A minibinder for ribosome-recycling factor, one round at a time

The starting design is a 71-residue minibinder that lays two helices against ribosome-recycling factor from Erysipelotrichaceae.

Target sequence: MSKFTELAKSRMDKVISNFESNLSVIRTGRPNPNMISGIEIDYYGAPTPLSQMGQITVVEGTQLVVKLFDPSQLRAVEKAINAANLGLNAQNDGVVVRMLVPALTEATRKDLTKDVNKLLEEAKVAIRNERRDVNDLVKKDEELREDDQKRELENVQKATDDFIKHAEAIATAKNEEIMSI

Starting design: SMTPRERLRDMQNYLRLAKNFLELLKEAKRKSKDKEQIRALRKPIKRMKRQIREMKRKVAEMEEYVRLYGN

Backbone model:
Amino acid sequence: MSKFTELAKSRMDKVISNFESNLSVIRTGRPNPNMISGIEIDYYGAPTPLSQMGQITVVEGTQLVVKLFDPSQLRAVEKAINAANLGLNAQNDGVVVRMLVPALTEATRKDLTKDVNKLLEEAKVAIRNERRDVNDLVKKDEELREDDQKRELENVQKATDDFIKHAEAIATAKNEEIMSI
Amino acid sequence: SMTPRERLRDMQNYLRLAKNFLELLKEAKRKSKDKEQIRALRKPIKRMKRQIREMKRKVAEMEEYVRLYGN
């Protein structure tokens, strides 16, 4: 088992993880509890994030539903969500606060897709930089014979190609999520 | 329609959130310098403790069900 291949994959895994983290900030048309989780409600004089006052769930891929631990706060939460300028129309039915998450506009989808593609290109560059760094280590290893060095460089290239494909698949899936709404 | 294991996970998460809310209320009461706020928090804290006891009971029942019949 090659140390160089393991090193390359370990570093490229980190690039993928960072890429996925950056993508998670890009909002899709799907409801996400984080859209409303930070809205603060005055609860008996204490500013309290909505996420601490109940459970926020996604229903049917189109709605956010808030189930509060204290139902006396349903009206206050409904009002706070509607006042947050998020384009949401929350309604309280005496049991939960419910809202339909509006679809993204075509212009917004285009902008979000552009952001995804930019992050993908940055990830590819980072993956290729890790290839270069590991290739330099292979070339500096004085104990490798010429045939072994060539094999190691080929293995690092194969890992690079696989990770670039992986990054592209992640971006495609994100873009499909953005466009399917 | 949730599987029994999915329902258990949802119930456990809800219980965890409820416990966090109770701790938030206790801390607010402990830190408060406002006698009216301290008094007002007594009932919500008591209600939350009662809710958590009931949630724990229901979670325990669902855990046993999943252990015996679910995968």

On the binder's first helix, Tyr14, Leu17, Ala18 and Phe21 gather around the target's Phe69, while Leu24 rests on the target's Thr48 and Gln52. The second helix covers the target's Tyr43 and Tyr44, and its Arg47 forms a salt bridge with the target's Asp70. All the structures and binding effects here come from computation, not from experiment.

True or false: A18G with L25I would boost the binder's predicted affinity for the target. Result: true, it goes up, and this becomes the best design so far. Gly18 only grazes the target's Phe69, where alanine sat against it, and Ile25 keeps leucine's contact with the target's Tyr43. The binder's Met55 now reaches that phenylalanine, and its Leu41 that tyrosine. The helices may settle more closely, though neither mutation can be credited alone.

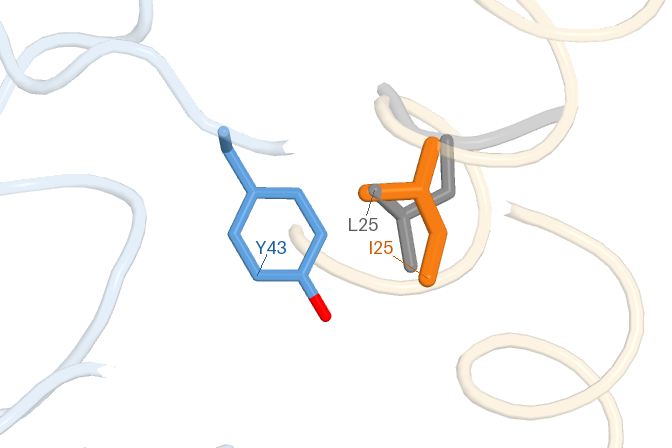
L25I beside the target's Tyr43, with the old side chain gray, the new one orange and target residues blue. Only one of the repeated predictions is pictured each time, with dashes for its possible hydrogen bonds; the text counts only contacts that most of the models share.

True or false: Y14N with A40G makes the design a weaker binder. Result: false; predicted binding barely shifts, and neither mutation is kept. The binder's Tyr14 lay across the target's Gln55, Lys67 and Phe69, whereas asparagine just brushes Gln55 and Phe69. Gly40 nearly lets go of the target's Tyr44. The contacts do not explain why these losses cost so little.

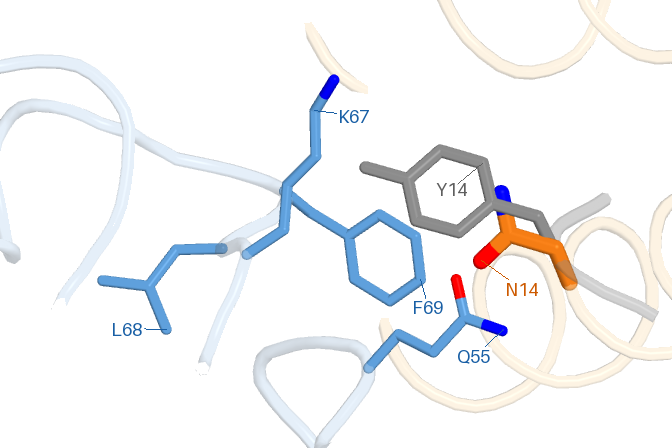
Y14N near the target's Gln55, Lys67 and Phe69.

What happens to binding if we go with F21T and L24Q? Result: it is predicted to get far weaker, and the binder can no longer be placed reliably. Its Phe21 had bridged the target's Tyr43, Met53 and Phe69, with its Leu24 on Thr48 and Gln52. Making both polar probably strips away the hydrophobic center of the interface.

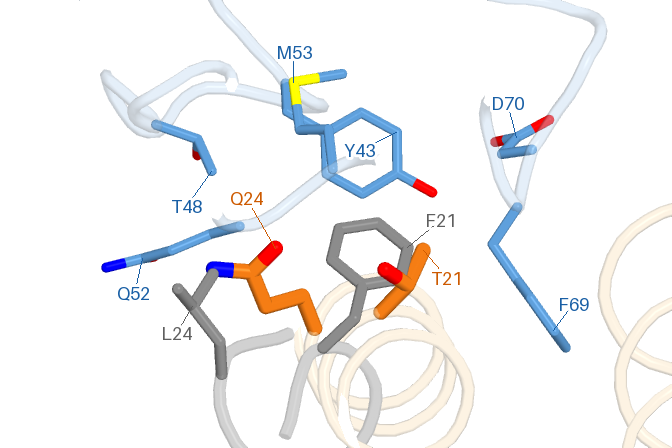
F21T and L24Q with the target's Tyr43, Thr48, Gln52, Met53 and Phe69.

Do Y14D and G18F strengthen binding to the target? Result: no, computed binding gets much weaker. Asp14 retains only a faint touch on the target's Gln55. Phe18 presses on the target's Phe69, which glycine hardly reached, but the binder's Asp10 and Gln51 lose their hydrogen bonds to the target. A bulky ring here may prop the proteins apart.

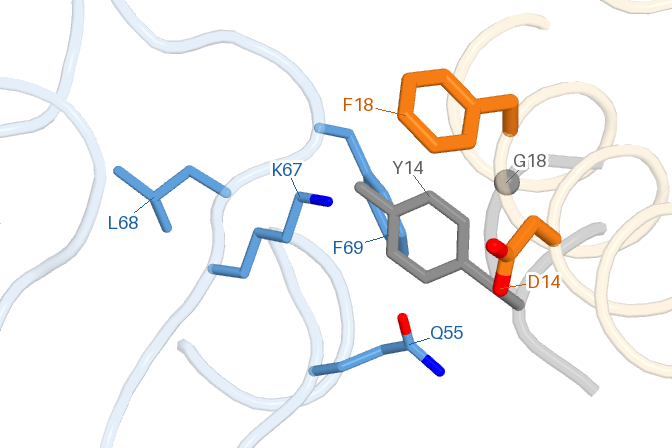
Y14D and G18F near the target's Gln55, Lys67 and Phe69.

True or false: L41K with Q51E would raise affinity for the target. Result: false; predicted affinity goes down. The binder's Leu41 covered the target's Tyr43 and Tyr44, while lysine instead hydrogen-bonds to the Tyr44 backbone, a bond the binder's Gln37 loses. Glu51 trades glutamine's hydrogen bond to the target's Phe69 backbone for contact with Pro71. Charged groups seem poor replacements beside these aromatic rings.

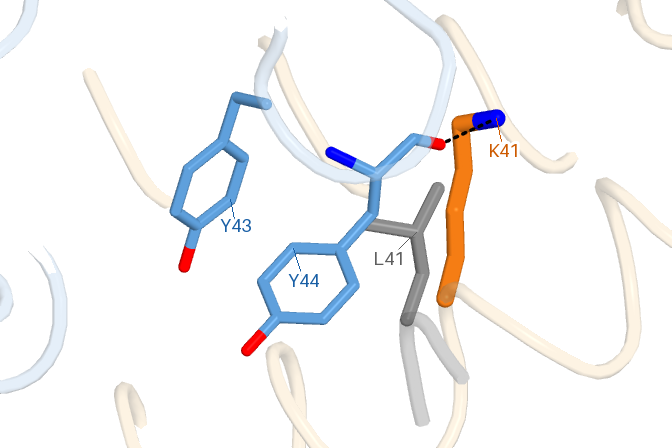
L41K beside the target's Tyr43 and Tyr44.

True or false: Y14F with F21Y weakens the binder's hold. Result: true, it becomes far weaker in the prediction. Both rings keep their target partners, and Phe14 adds Leu68, but the binder's Leu17, Leu24 and Leu41 each give up some packing. One possible cause is the new hydroxyl at binder position 21, since burying a polar group without a partner is costly.

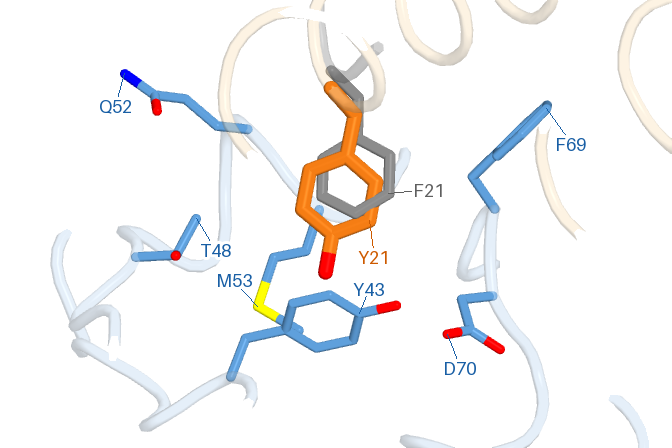
F21Y among the target's Tyr43, Met53 and Phe69.

What happens to binding with Y14R and L41K? Result: predicted binding falls sharply. Arg14 abandons tyrosine's contacts with the target's Gln55 and Phe69 and lies against the target's Lys67, where like charges probably repel. Lys41 again exchanges packing on the target's tyrosines for a bond to the Tyr44 backbone.

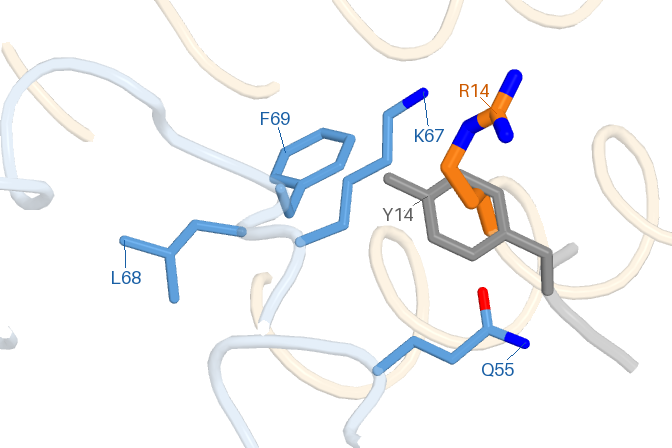
Y14R near the target's Gln55, Lys67 and Phe69.

Do A28L and M55L tighten binding? Result: no, modelled binding stays about the same, so neither is carried forward. Leu28 makes proper contact with the target's Ala46, which alanine scarcely met, but Leu55 lacks methionine's steady contact with the target's Phe69. Gain and loss may cancel.

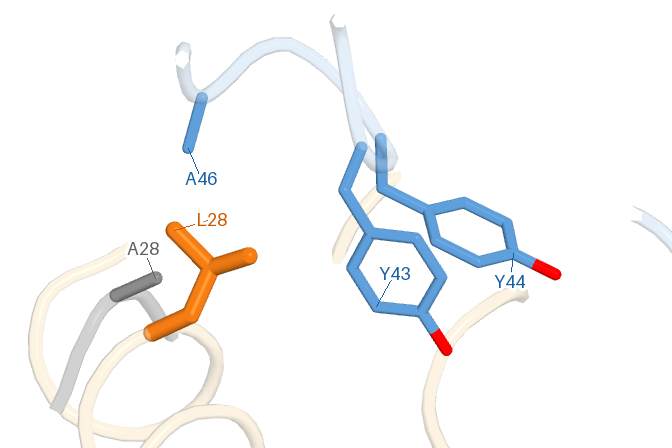
A28L beside the target's Tyr43, Tyr44 and Ala46.

True or false: L24S with M48Y would improve affinity. Result: false; computed affinity drops steeply. Little Ser24 leaves the target's Thr48 and only skims Gln52, both of which leucine covered. Tyr48 meets the target's Phe69 as methionine did, but the binder's Gln51 and Met55 lose their grip on it. A gap in one place and crowding in another could both contribute.

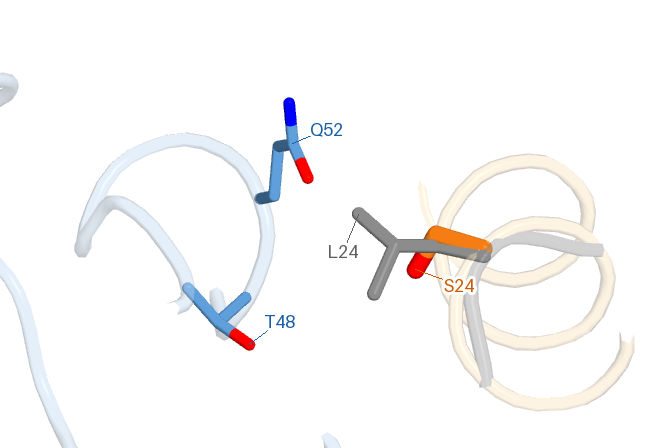
L24S near the target's Thr48 and Gln52.

True or false: Y14R with P44M makes for a weaker binder. Result: true, it is predicted to be much weaker, with no trustworthy bound arrangement. The binder's Tyr14 had covered the target's Gln55, Lys67 and Phe69, and its Pro44 sat on the target's Tyr44. Repulsion from that lysine and the bulk of methionine are plausible causes, but the new contacts are unknown.

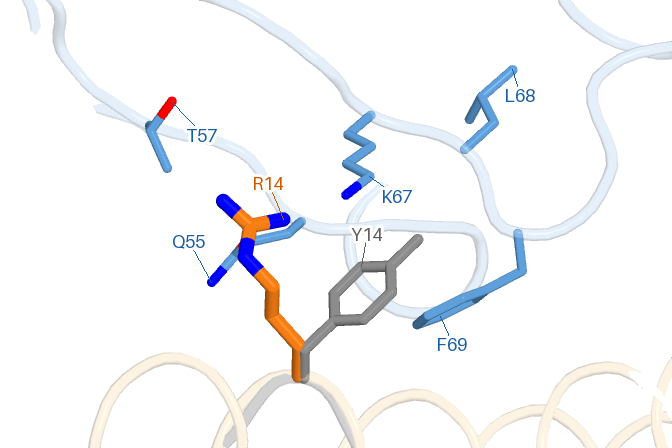
Y14R, with the variant laid onto the earlier design's pose, near the target's Gln55, Lys67 and Phe69.

What happens if we choose F21M and M55L? Result: binding is expected to get far weaker. Met21 still touches the target's Tyr43 and Met53 but loses phenylalanine's contact with Phe69, which Leu55 also hardly reaches. The binder's Leu24 and Ile25 lose their packing too. Since M55L was tolerated alongside A28L, suspicion falls on the missing ring: a flexible chain may not brace this patch as well.

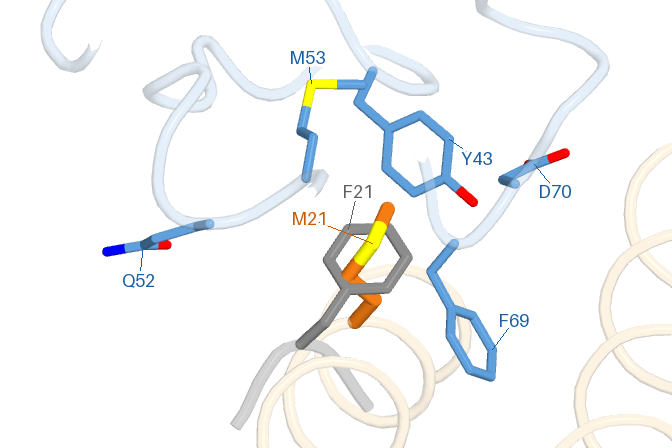
F21M among the target's Tyr43, Met53 and Phe69.

Do Y14K and L17P strengthen binding? Result: no, predicted binding weakens greatly. Of tyrosine's target partners, Lys14 keeps only Gln55. Pro17 keeps the target's Phe69 but loses leucine's contact with Gln55, and the binder's Asp10 stops bonding to that glutamine. Proline in mid-helix lacks a backbone hydrogen-bond donor and may distort this stretch.

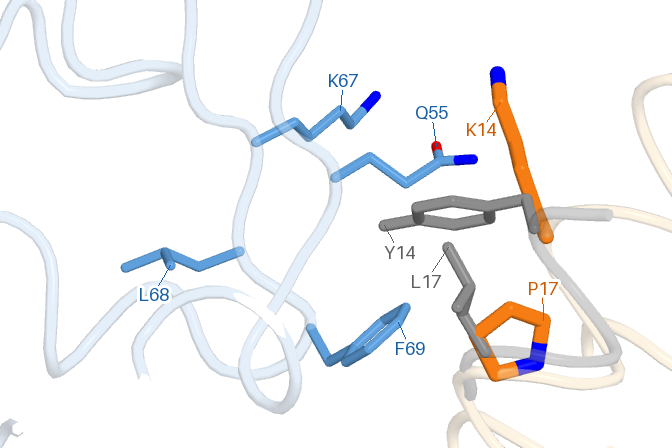
Y14K and L17P near the target's Gln55, Lys67 and Phe69.

True or false: L24H with Q51M would boost affinity. Result: false; predicted affinity stays level, and the best design so far stands. His24 still rests on the target's Thr48 and adds hydrogen bonds to Thr48 and Gln52, which leucine cannot make. Met51 lies against the target's Phe69 instead of bonding to its backbone. These look like even trades of polar and nonpolar contact.

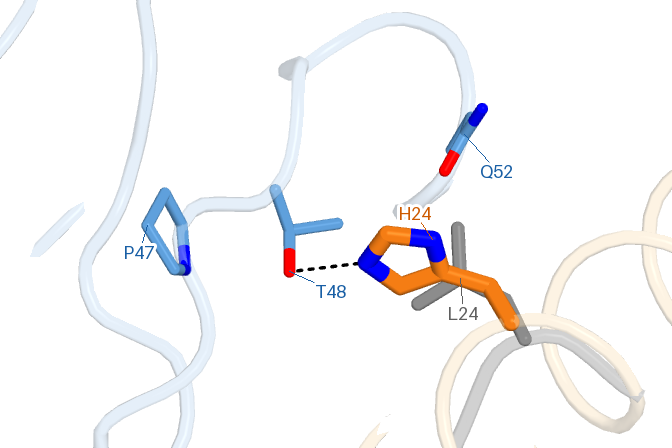
L24H beside the target's Pro47, Thr48 and Gln52.

True or false: Q37E with Q51S leaves the binder weaker. Result: true, much weaker by the prediction. The binder's glutamines had hydrogen-bonded to the target's backbone at Tyr44 and Phe69. Glu37 still touches that tyrosine but loses the bond, while Ser51 makes no lasting contact. Glutamate cannot donate a hydrogen bond as an amide can, and serine is probably too short.

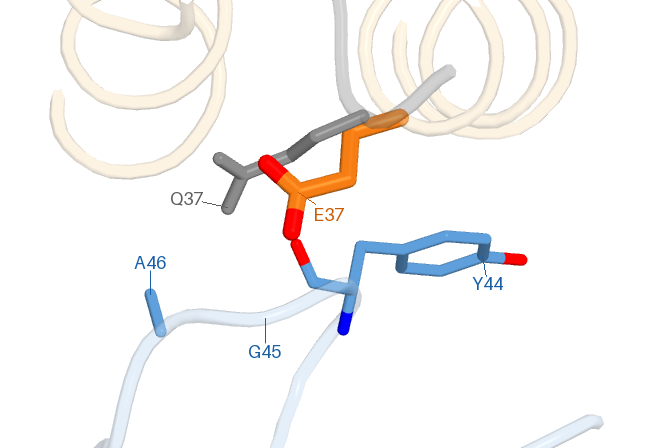
Q37E near the target's Tyr44, Gly45 and Ala46.

What happens to binding under Y14H and L24M? Result: computed binding gets weaker. His14 keeps tyrosine's contacts with the target's Lys67 and Phe69 and hydrogen-bonds to Gln55, while Met24 keeps leucine's partners. The binder's Arg47 gains hydrogen bonds, but its Gln51 and Met55 let go of the target's Phe69. These mixed changes offer no clear explanation.

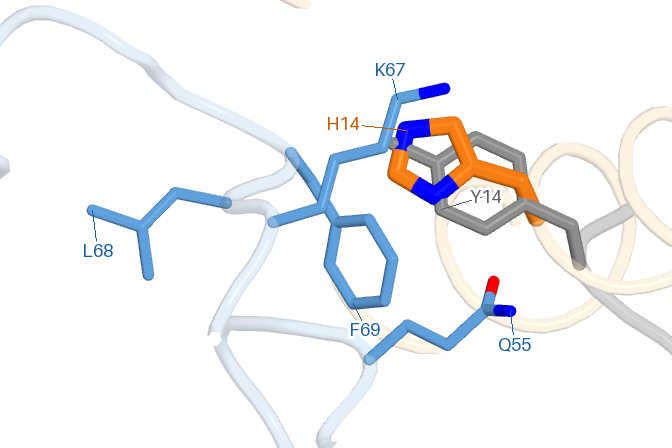
Y14H near the target's Gln55, Lys67 and Phe69.

Do G18S and P44M make binding stronger? Result: no, it is predicted to weaken. Ser18 touches the target's Phe69 more fully than glycine. Met44 reaches to the target's Asp70, leaving proline's place on the target's Tyr44, and the binder's Gln37 and Ala40 lose interactions with that tyrosine. The longer side chain may be dislodging the second helix.

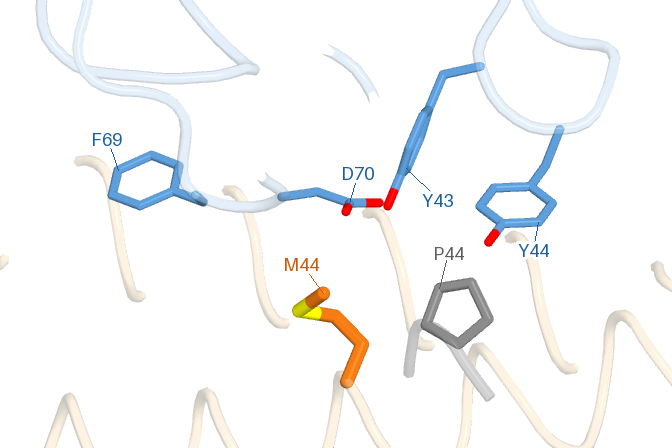
P44M with the target's Tyr43, Tyr44, Phe69 and Asp70.

True or false: L17G with P44A would increase affinity. Result: true, predicted affinity rises, giving a new best design so far. Gly17 gives up leucine's contact with the target's Gln55 and only grazes Phe69. Ala44 nestles against the target's Tyr43 as well as the Tyr44 that proline touched. The binder's Tyr14 gains a hydrogen bond to the target's Leu68 backbone, and its Arg47 one to Tyr44, although its Gln51 and Met55 release the target's Phe69. Less bulk and a more regular second helix may improve the fit, but the credit cannot be divided.

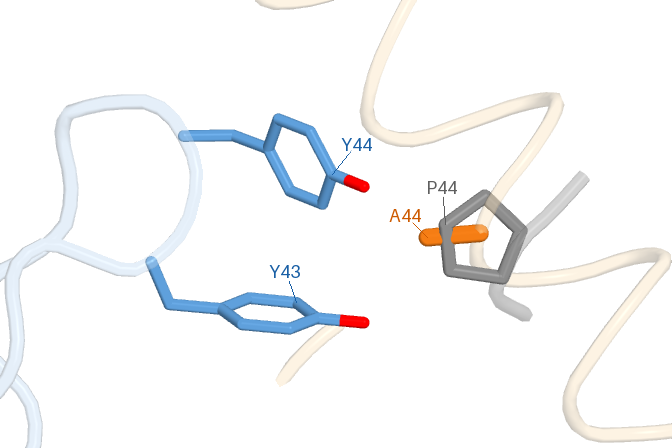
P44A beside the target's Tyr43 and Tyr44.

True or false: Y14N with I38T makes this design a weaker binder. Result: true, predicted binding becomes far weaker. Asn14 touches only the target's Gln55, losing Lys67, Phe69 and the bond to Leu68. Binder position 38 has no stable target contact before or after. Y14N was tolerated earlier, so either the tyrosine matters more now or I38T unsettles the binder itself.

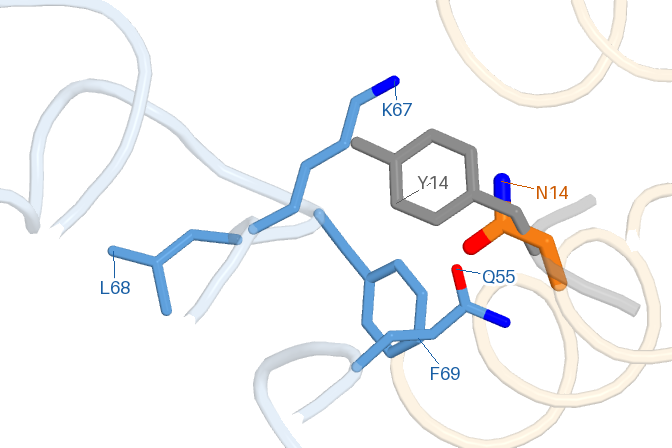
Y14N near the target's Gln55, Lys67, Leu68 and Phe69.

The best design overall carries L17G, A18G, L25I and P44A. It is predicted to bind more strongly than the starting design, and its interface is modelled with confidence.

Final design: SMTPRERLRDMQNYLRGGKNFLELIKEAKRKSKDKEQIRALRKAIKRMKRQIREMKRKVAEMEEYVRLYGN

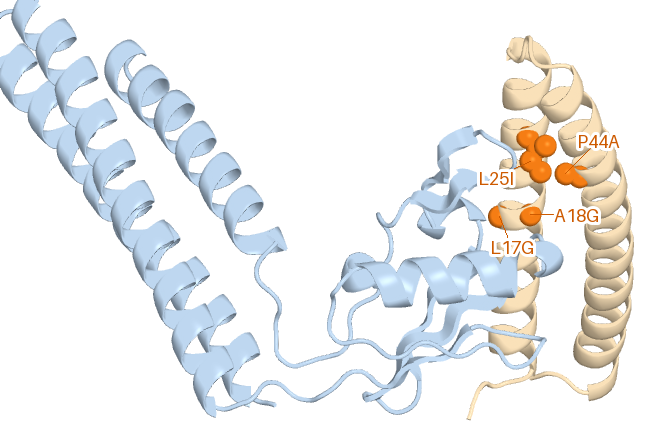
The final complex, with the target pale blue, the binder pale orange and side chains that differ from the start as orange spheres.

So what does this target want? The predictions favor hydrophobic cover for its Tyr43, Tyr44, Met53 and Phe69, with hydrogen bonds around the edges. On the binder's first helix, that means phenylalanine at 21, tyrosine at 14, isoleucine at 25, and leucine or possibly histidine at 24. On the second, it means leucine at 41, methionine at 48, Gln37 bonding to the target's backbone, and Arg47 pairing with the target's Asp70. Small residues are favored at binder positions 17, 18 and 44.

The predictions argue against replacing the binder's Phe21, putting a charge at its positions 14 or 41, adding bulk at 18 or 44, shrinking 24 to serine, or placing proline at 17. Because the mutations came in pairs, each of these preferences remains an inference.